Interviewer: Which surface of the target, a DUF7352 domain-containing protein, does this minibinder cover?

Designer: Its second helix lies over a largely hydrophobic patch and the target's tail, while its third faces strands rich in arginine. Structures and outcomes here are all computed, and no affinity is measured.

Interviewer: The target sequence is: MAKMVFRESIRVEPTPQAVLIGQARILHMAQGRTNKSRIDIWFEVDAEERTLEEAARYVFAVPTGSRIADDYVYLGTVVMDDDLVWHIYMEGELASVEQLHPR

The binder starts as: GLRAIVARLRELHARFAELAEQIDAARDDPERQEELIEQLNEVFLEIVEQTYNYMVAAIEAPDEQAAEAARLYQEVQEIQDDVEDLDDAVEASQ

Computed backbone of the complex, before any changes:
Amino acid sequence: MAKMVFRESIRVEPTPQAVLIGQARILHMAQGRTNKSRIDIWFEVDAEERTLEEAARYVFAVPTGSRIADDYVYLGTVVMDDDLVWHIYMEGELASVEQLHPR
Amino acid sequence: GLRAIVARLRELHARFAELAEQIDAARDDPERQEELIEQLNEVFLEIVEQTYNYMVAAIEAPDEQAAEAARLYQEVQEIQDDVEDLDDAVEASQ
């Protein structure tokens, strides 16, 4: 069974963003090297039968002290070069495929 | 195959860049901008769909294609980065 590492990039904001991360294993997160307003997320995906609908998830970044719903899944924490700290969460529900665009 | 998906992503990337230029050029025409932004979002969704197709195809590729899959994924990432930068610029202009 093969595995591969992919990368997604998100804006640093509390509004949920749809990404194709699915149930992947999160390997690392860091502030974007070229786009400092974004966070890069590296994740490992196994070979599985999955549809686009099953891979789409909402993720978002919140500051320390934010309330977290019980069904949110913690993904990681990133310290940005402006000294702010962001915690990245995934919603428990699947993202709508029709919303896989920023606006 | 992998090469076909990347070829499609190149086409979509070019269309996305063209739409971004047209949106900037239409900065004094809000109705035209709105029409163009709807098209931009449709192309963005196609890019997301093809990126997913690439991920699936790359994982399922035979072992002898593994080096090519990794190399082509570098181009997929470059396309993703440029699309994100263009989309951020469009968002900032609104």
């Amino acid at each position: 069974m093969a595995k591969m590492v992919f990368r997604e990039s998100i804006r640093v904001e509390p509004t949920p963003q749809a990404v194709l991360i699915g149930q992947a294993r999160i390997l690392h997160m860091a502030q974007g090297r070229t786009n400092k307003s974004r966070i890069d997320i590296w994740f490992e995906v196994d070979a599985e039968e999955r549809t686009l609908e099953e891979a789409a998830r909402y993720v978002f970044a919140v500051p320390t002290g934010s309330r977290i719903a019980d069904d949110y899944v913690y993904l990681g924490t990133v310290v940005m070069d402006d000294d702010l700290v962001w915690h990245i969460y995934m919603e428990g529900e699947l993202a709508s495929v029709e919303q896989l665009h920023p606006r | 195959g992998l090469r076909a998906i990347v070829a499609r992503l190149r086409e979509l990337h070019a269309r996305f860049a063209e739409l971004a230029e047209q949106i900037d050029a239409a900065r004094d025409d809000p109705e035209r901008q709105e029409e163009l932004i709807e098209q931009l979002n449709e192309v963005f969704l196609e890019i997301v769909e093809q990126t997913y197709n690439y991920m699936v195809a790359a994982i399922e590729a035979p072992d002898e294609q593994a080096a090519e899959a990794a190399r082509l994924y570098q181009e997929v990432q470059e396309i993703q980065d440029d699309v994100e930068d263009l989309d951020d610029a469009v968002e900032a202009s609104q």

Each candidate mutates the parent sequence, the best so far. True or false: Ala58Val, Tyr73Glu and Asp85Glu change binding very little.

Designer: False; predicted binding deteriorates sharply. Binder Tyr73 packs on target Phe6 and hydrogen-bonds to the Arg7 backbone, whereas glutamate only grazes that strand. Glu85 loses the hydrogen bond to target Asn35, while Val58 still meets target Met4.

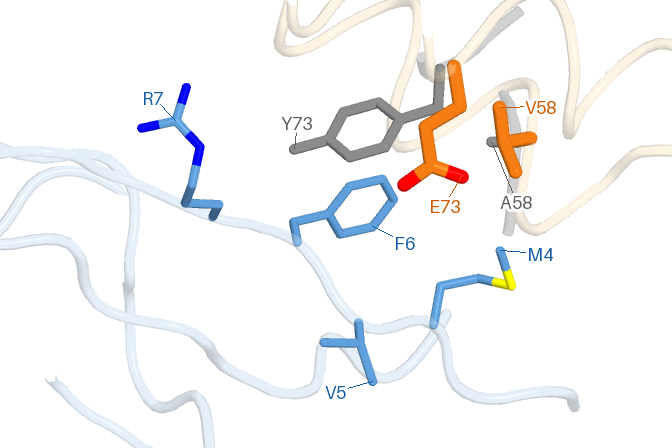
Tyr73Glu and Ala58Val near target Met4, Phe6 and Arg7, with old side chains gray, new ones orange and target residues blue. Here and below, any dashes link polar atoms that lie close in one sampled model; the description keeps to bonds found in a majority of the models.

Interviewer: Would Phe44Pro, Ile59Glu, Asp81Ser and Asp88Leu give a firmer hold?

Designer: No, a far looser one is predicted, with no reliable placement on the target. Proline may disrupt the second helix, and Glu59 brings charge where isoleucine packs on target Met4, Phe6 and Val45. Both aspartates' salt bridges also become impossible.

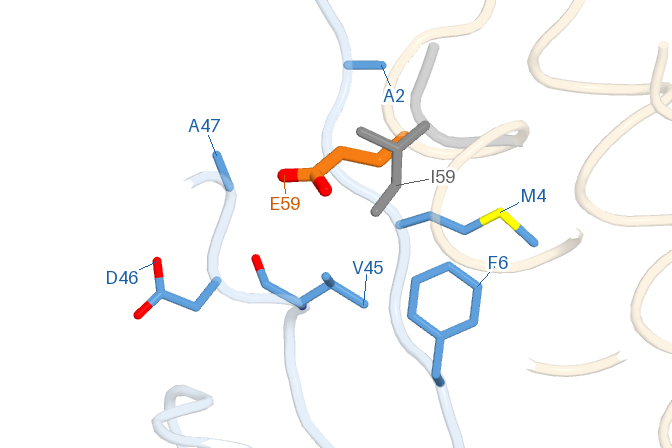
Ile59Glu with target Met4, Phe6 and Val45.

Interviewer: True or false: Glu49Asp, Tyr73His and Asp88Arg make a weaker binder.

Designer: True, much weaker in the prediction. Binder Asp88 pairs with target Arg11 and Arg38; arginine reaches target Glu13 instead, but probably repels Arg11. His73 keeps target Phe6 without the backbone hydrogen bond, and Asp49 still touches target Leu52.

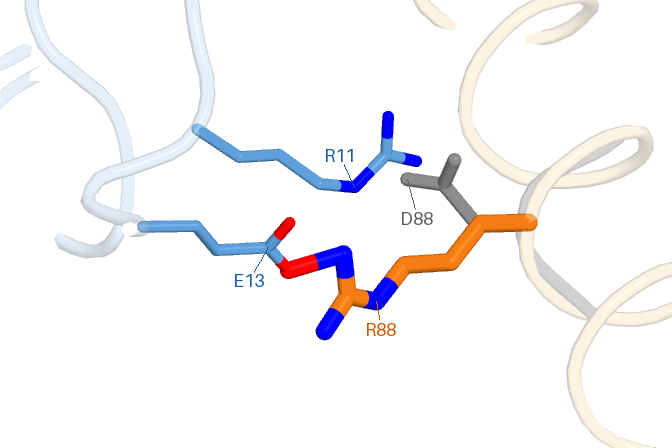
Asp88Arg near target Arg11 and Glu13, the old binder overlaid on the new pose.

Interviewer: Do Ala58Val, Gln77Lys and Asp88Glu hurt or help?

Designer: They hurt predicted binding. Glu88 keeps its bridge to target Arg38 but loses Arg11, so length may matter alongside charge. Lys77 hydrogen-bonds to the backbone of target Arg7, though it brings like charges together. Val58 stays on target Met4.

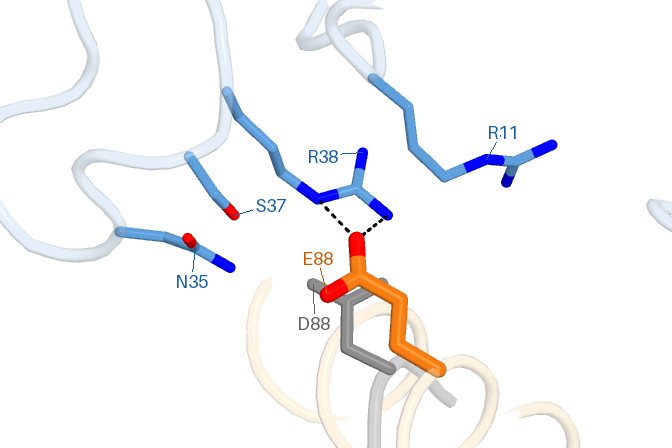
Asp88Glu with target Arg11 and Arg38.

Interviewer: True or false: Ile37Glu, Leu40Trp and Glu84Gln make little difference.

Designer: True, as modelled. Binder positions 37 and 40 hardly reach the target either way. Gln84 still rests on target Arg38 without the salt bridge, suggesting that charge is dispensable here.

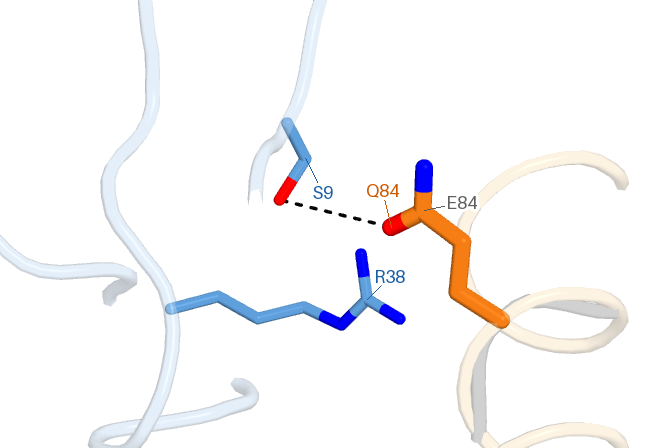
Glu84Gln with target Ser9 and Arg38.

Interviewer: With Phe44Tyr, Glu84His and Asp87Arg, would the binder hold more firmly?

Designer: Yes, the prediction is firmer, and this becomes the parent sequence. Tyr44 retains target Leu100, and His84 packs on target Arg38. Arg87 gives up bridges to target Arg11 and Arg103 to lie against Pro102. With several salt bridges gone, the contacts don't readily explain the gain.

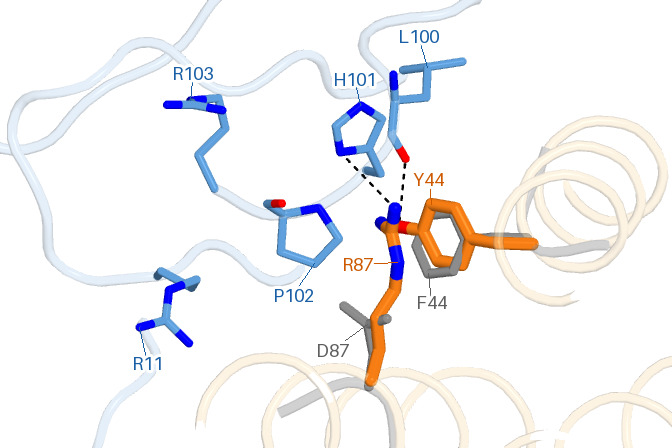
Asp87Arg and Phe44Tyr near target Arg11, Leu100, Pro102 and Arg103.

Interviewer: True or false: Tyr44Arg, Met55Arg, Ile59Asn and Arg87Leu weaken binding.

Designer: False; predicted binding barely shifts, so the parent sequence stays. Asn59 keeps only Phe6 of isoleucine's target contacts, but Arg55 adds packing on target Phe43 and Val45 and a hydrogen bond to the Leu20 backbone, perhaps compensating. Arg44 and Leu87 both touch target Pro102.

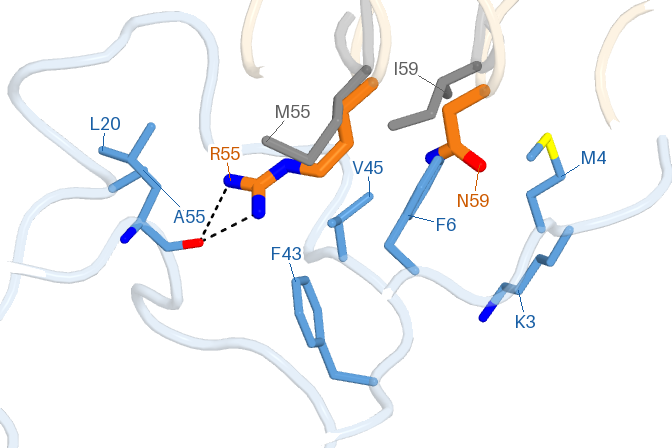
Ile59Asn and Met55Arg with target Phe6, Leu20, Phe43 and Val45.

Interviewer: Say whether Gln80Tyr, Asp81Glu and Arg87Glu hurt or help.

Designer: They hurt predicted binding badly. Yet Tyr80 gains a hydrogen bond to target Glu8, Glu81 keeps the bridge to target Arg7, and Glu87 adds bridges to target Arg11 and Arg38. The contacts leave this loss unexplained.

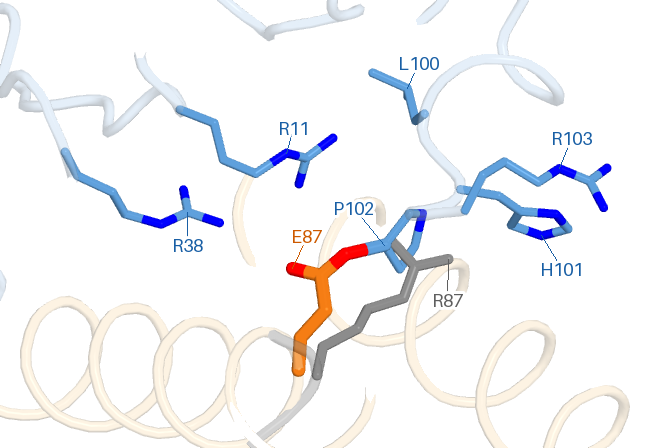
Arg87Glu near target Arg11, Arg38 and Pro102.

Interviewer: True or false: Glu49Met, Ile59Met and Glu60Tyr leave binding much as it is.

Designer: True, by prediction, and none is kept. Met59 covers much the same hydrophobic patch as isoleucine. Met49 trades target Leu52 for Val97, and Tyr60 newly touches target Ala47, with no evident net benefit.

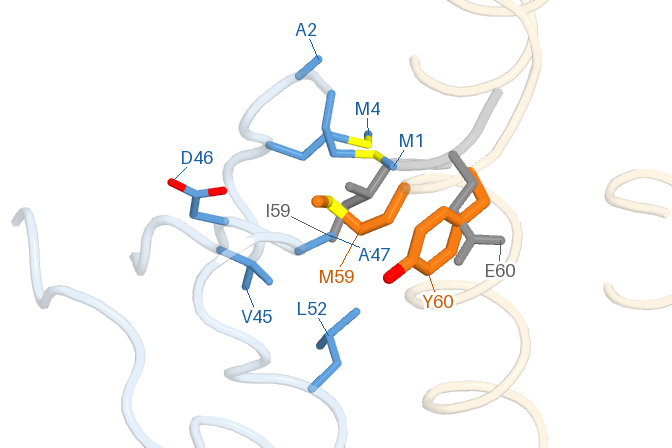
Ile59Met and Glu60Tyr with target Met4, Val45 and Ala47.

Interviewer: Would Tyr52Glu, Arg87Phe and Asp88Trp tighten the grip?

Designer: No, the modelled grip is far weaker. Binder Glu52 gains a bridge to target Arg50 but loses tyrosine's backbone hydrogen bonds and its packing on target Thr51 and Ala55. Trp88 touches target Arg11 but cannot pair with its charge. Phe87 remains on target Pro102.

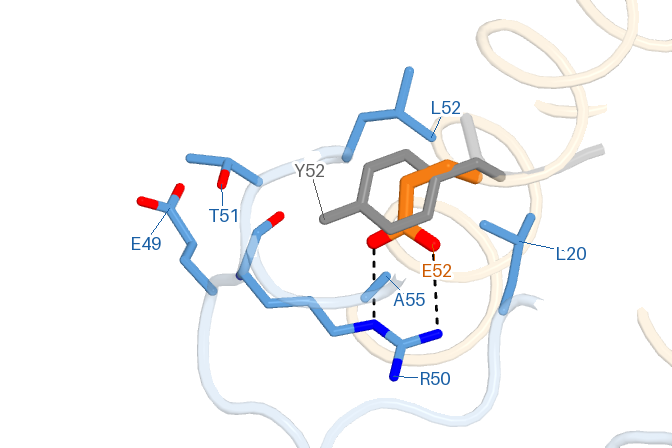
Tyr52Glu with target Arg50, Thr51, Leu52 and Ala55.

Interviewer: True or false: Glu49Met, Tyr52Ile, Glu60Lys and Gln77Trp yield a weaker binder.

Designer: True, the predicted drop is large. Binder Ile52 keeps target Leu52 but leaves Arg50, Thr51 and Ala55, perhaps lacking a ring's reach. Trp77 loses glutamine's hydrogen bonds to target Arg7. Met49 and Lys60 scarcely make contact.

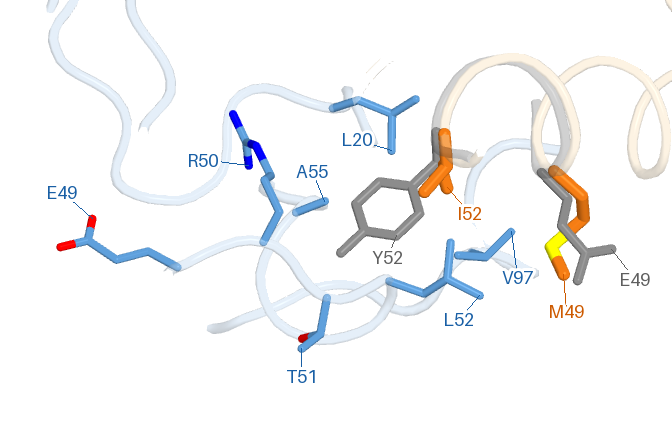
Tyr52Ile and Glu49Met near target Arg50, Leu52 and Val97.

Interviewer: Are Met55Glu, Tyr73Lys and Asp88Asn a help or a hindrance?

Designer: A severe hindrance in the prediction, which finds no dependable pose. Charges replace binder Met55 and Tyr73, both of which pack on target Phe6, and Asn88 cannot form salt bridges. Any of these could be responsible.

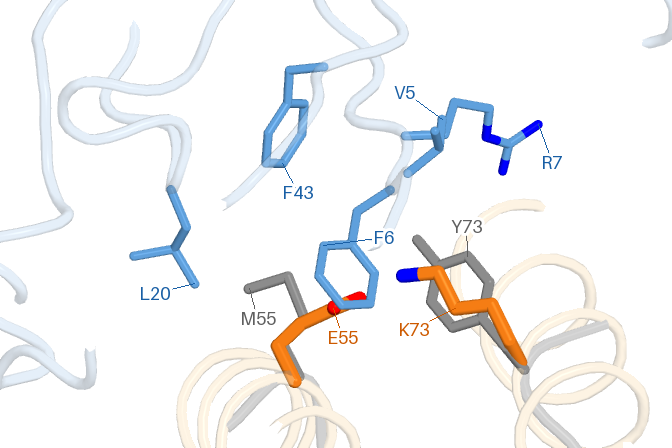
Met55Glu and Tyr73Lys overlaid on the earlier pose, near target Phe6, Arg7 and Leu20.

Interviewer: True or false: Tyr52Phe, Ile59Leu and Arg87Gln hardly alter binding.

Designer: False; predicted binding improves, and all three enter the parent sequence. Binder Phe52 preserves tyrosine's packing without its hydrogen bonds, suggesting the ring matters more than the hydroxyl. Leu59 keeps target Met4, Phe6 and Val45, while Gln87 only brushes the surface. No mutation clearly explains the gain.

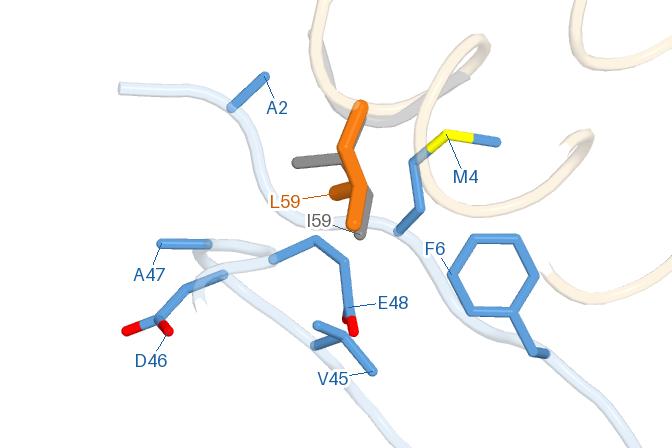
Ile59Leu with target Met4, Phe6 and Val45.

Interviewer: Would the binder hold tighter with Phe52Leu, Ala58Gly, Tyr73Phe and His84Gln?

Designer: No, it is expected to hold far less tightly. Binder Leu52 loses target Arg50, and Phe73 lacks the hydroxyl to bond with the target Arg7 backbone. Gly58 and Gln84 withdraw from target Met4 and Arg38 respectively, and glycine may also destabilize the helix.

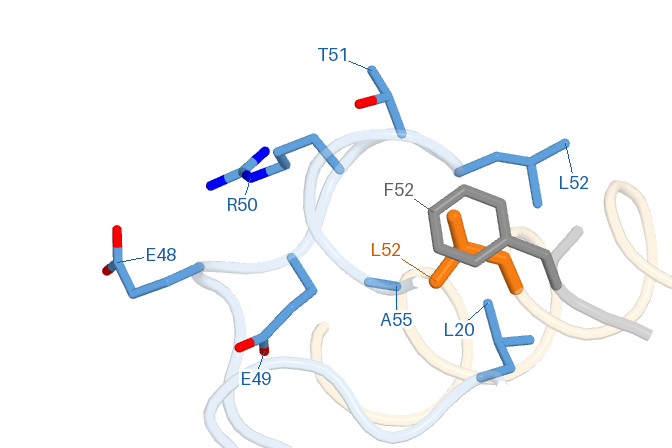
Phe52Leu with target Arg50, Thr51, Leu52 and Ala55.

Interviewer: True or false: Tyr44Gln, Asp81Pro, His84Gln and Asp88Glu reduce binding.

Designer: True, greatly, as computed. Pro81 abandons the bridge to target Arg7 and may kink the third helix. Glu88 loses the bridge to target Arg11, and Gln44 leaves target Leu100 and His101. New hydrogen bonds from Gln84 to target Ser9 and Arg38 apparently cannot compensate.

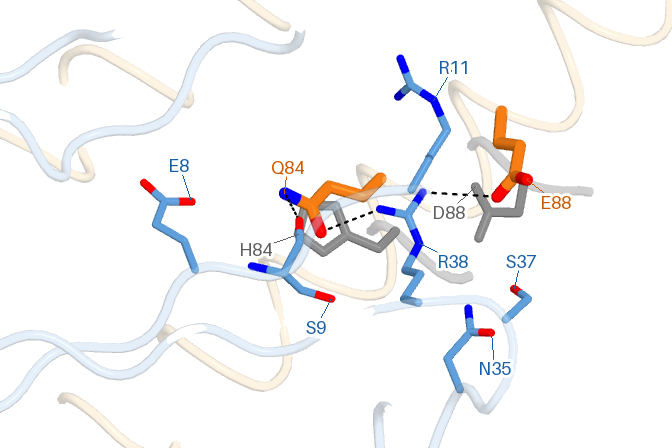
Asp88Glu and His84Gln with target Ser9, Arg11 and Arg38.

Interviewer: Do Phe52Ile, Met55Glu and Glu91Asp help or hurt?

Designer: They hurt modelled binding. Binder Ile52 loses target Arg50 and Ala55. Glu55 bridges to target Arg50 but gives up Leu20 and Phe43, possibly a poor exchange in a hydrophobic patch. Asp91 keeps the bridge to target Arg11.

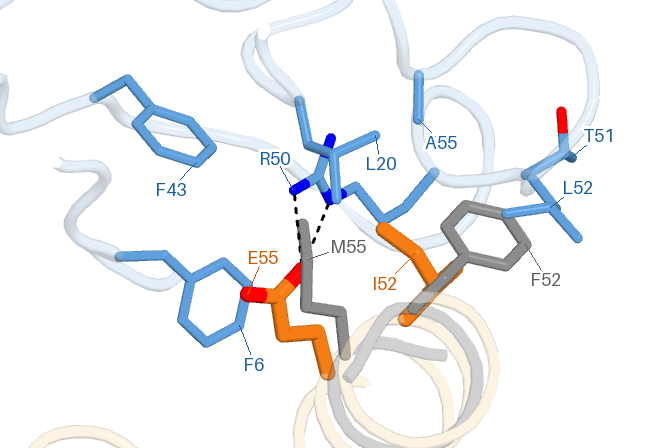
Phe52Ile and Met55Glu with target Leu20, Phe43 and Arg50.

Interviewer: True or false: Ala58His, Tyr73Phe and Asp88Glu have little effect.

Designer: False; predicted binding falls steeply. His58 adds contact with target Phe6, but Phe73 again loses the backbone hydrogen bond. Glu88 loses both the bridge to target Arg11 and a hydrogen bond to Asn35. Even conservative substitutions may disturb a close polar fit.

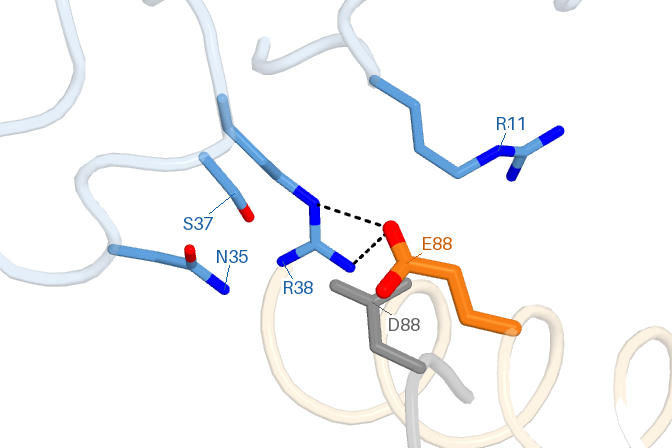
Asp88Glu with target Arg11, Asn35 and Arg38.

Interviewer: Would Glu49Ile, Met55Gln, Asp85Asn and Gln87Ser make the hold firmer?

Designer: Yes, firmer by prediction, so they join the parent sequence. Ile49 gives target Leu52 a hydrophobic partner, Gln55 keeps only target Phe6, Asn85 preserves the hydrogen bond to target Asn35, and Ser87 is barely involved. Binder Phe52 and Leu59 gain target Leu20 and Ala47 respectively, which may contribute.

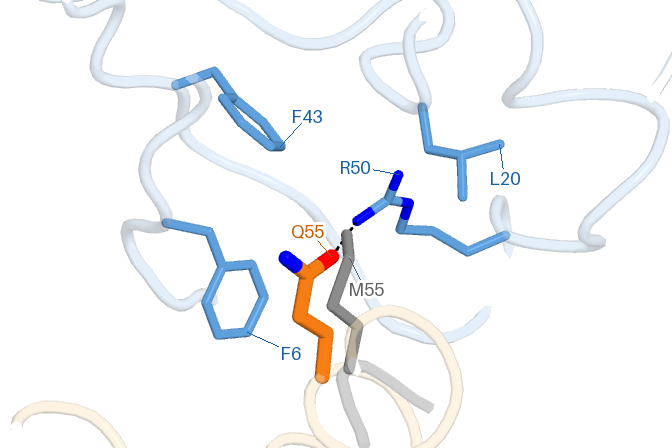
Met55Gln with target Phe6, Leu20 and Phe43.

Interviewer: Which design comes out best overall?

Designer: That last candidate, predicted to bind far better than the start, with a confidently modelled interface. It carries Phe44Tyr, Glu49Ile, Tyr52Phe, Met55Gln, Ile59Leu, Glu84His, Asp85Asn and Asp87Ser: GLRAIVARLRELHARFAELAEQIDAARDDPERQEELIEQLNEVYLEIVIQTFNYQVAALEAPDEQAAEAARLYQEVQEIQDDVHNLSDAVEASQ

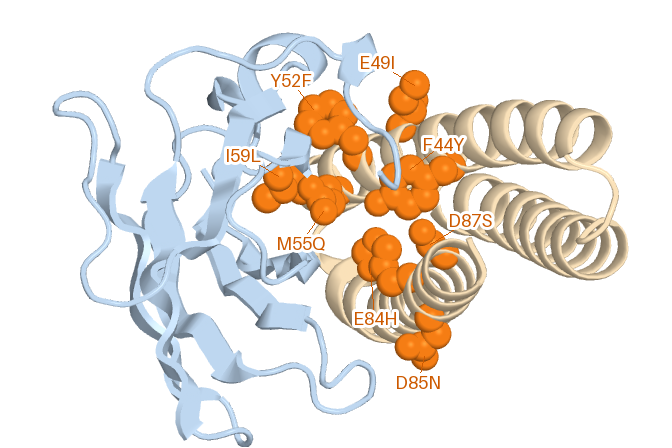
The final complex, target pale blue and binder pale orange, with side chains that differ from the start as orange spheres.

Interviewer: What does this target want from a binder?

Designer: Mutations come in groups here, so individual preferences are inferences. On the binder's second helix, the predictions favor an aromatic ring at 52, against target Leu20 and the stretch from Arg50 to Ala55. They also favor leucine at 59 over target Met4, Phe6 and Val45, with alanine beside it at 58. Tyr44, Leu45 and Val48 cover target Leu100, although position 44 can tolerate arginine.

On the third helix, they favor Tyr73, whose ring meets target Phe6 and whose hydroxyl can reach the Arg7 backbone. Gln77 and Asp81 also engage target Arg7, and Asp88 pairs with target Arg38. Every candidate replacing binder Tyr73, Gln77, Asp81 or Asp88 fares worse. Binder positions 84 and 87 need no negative charge, despite the nearby arginines.

The predictions argue against helix-breaking prolines, glutamate at binder positions 55 or 59, and losing the ring at 52. Extra salt bridges alone do not ensure better predicted binding.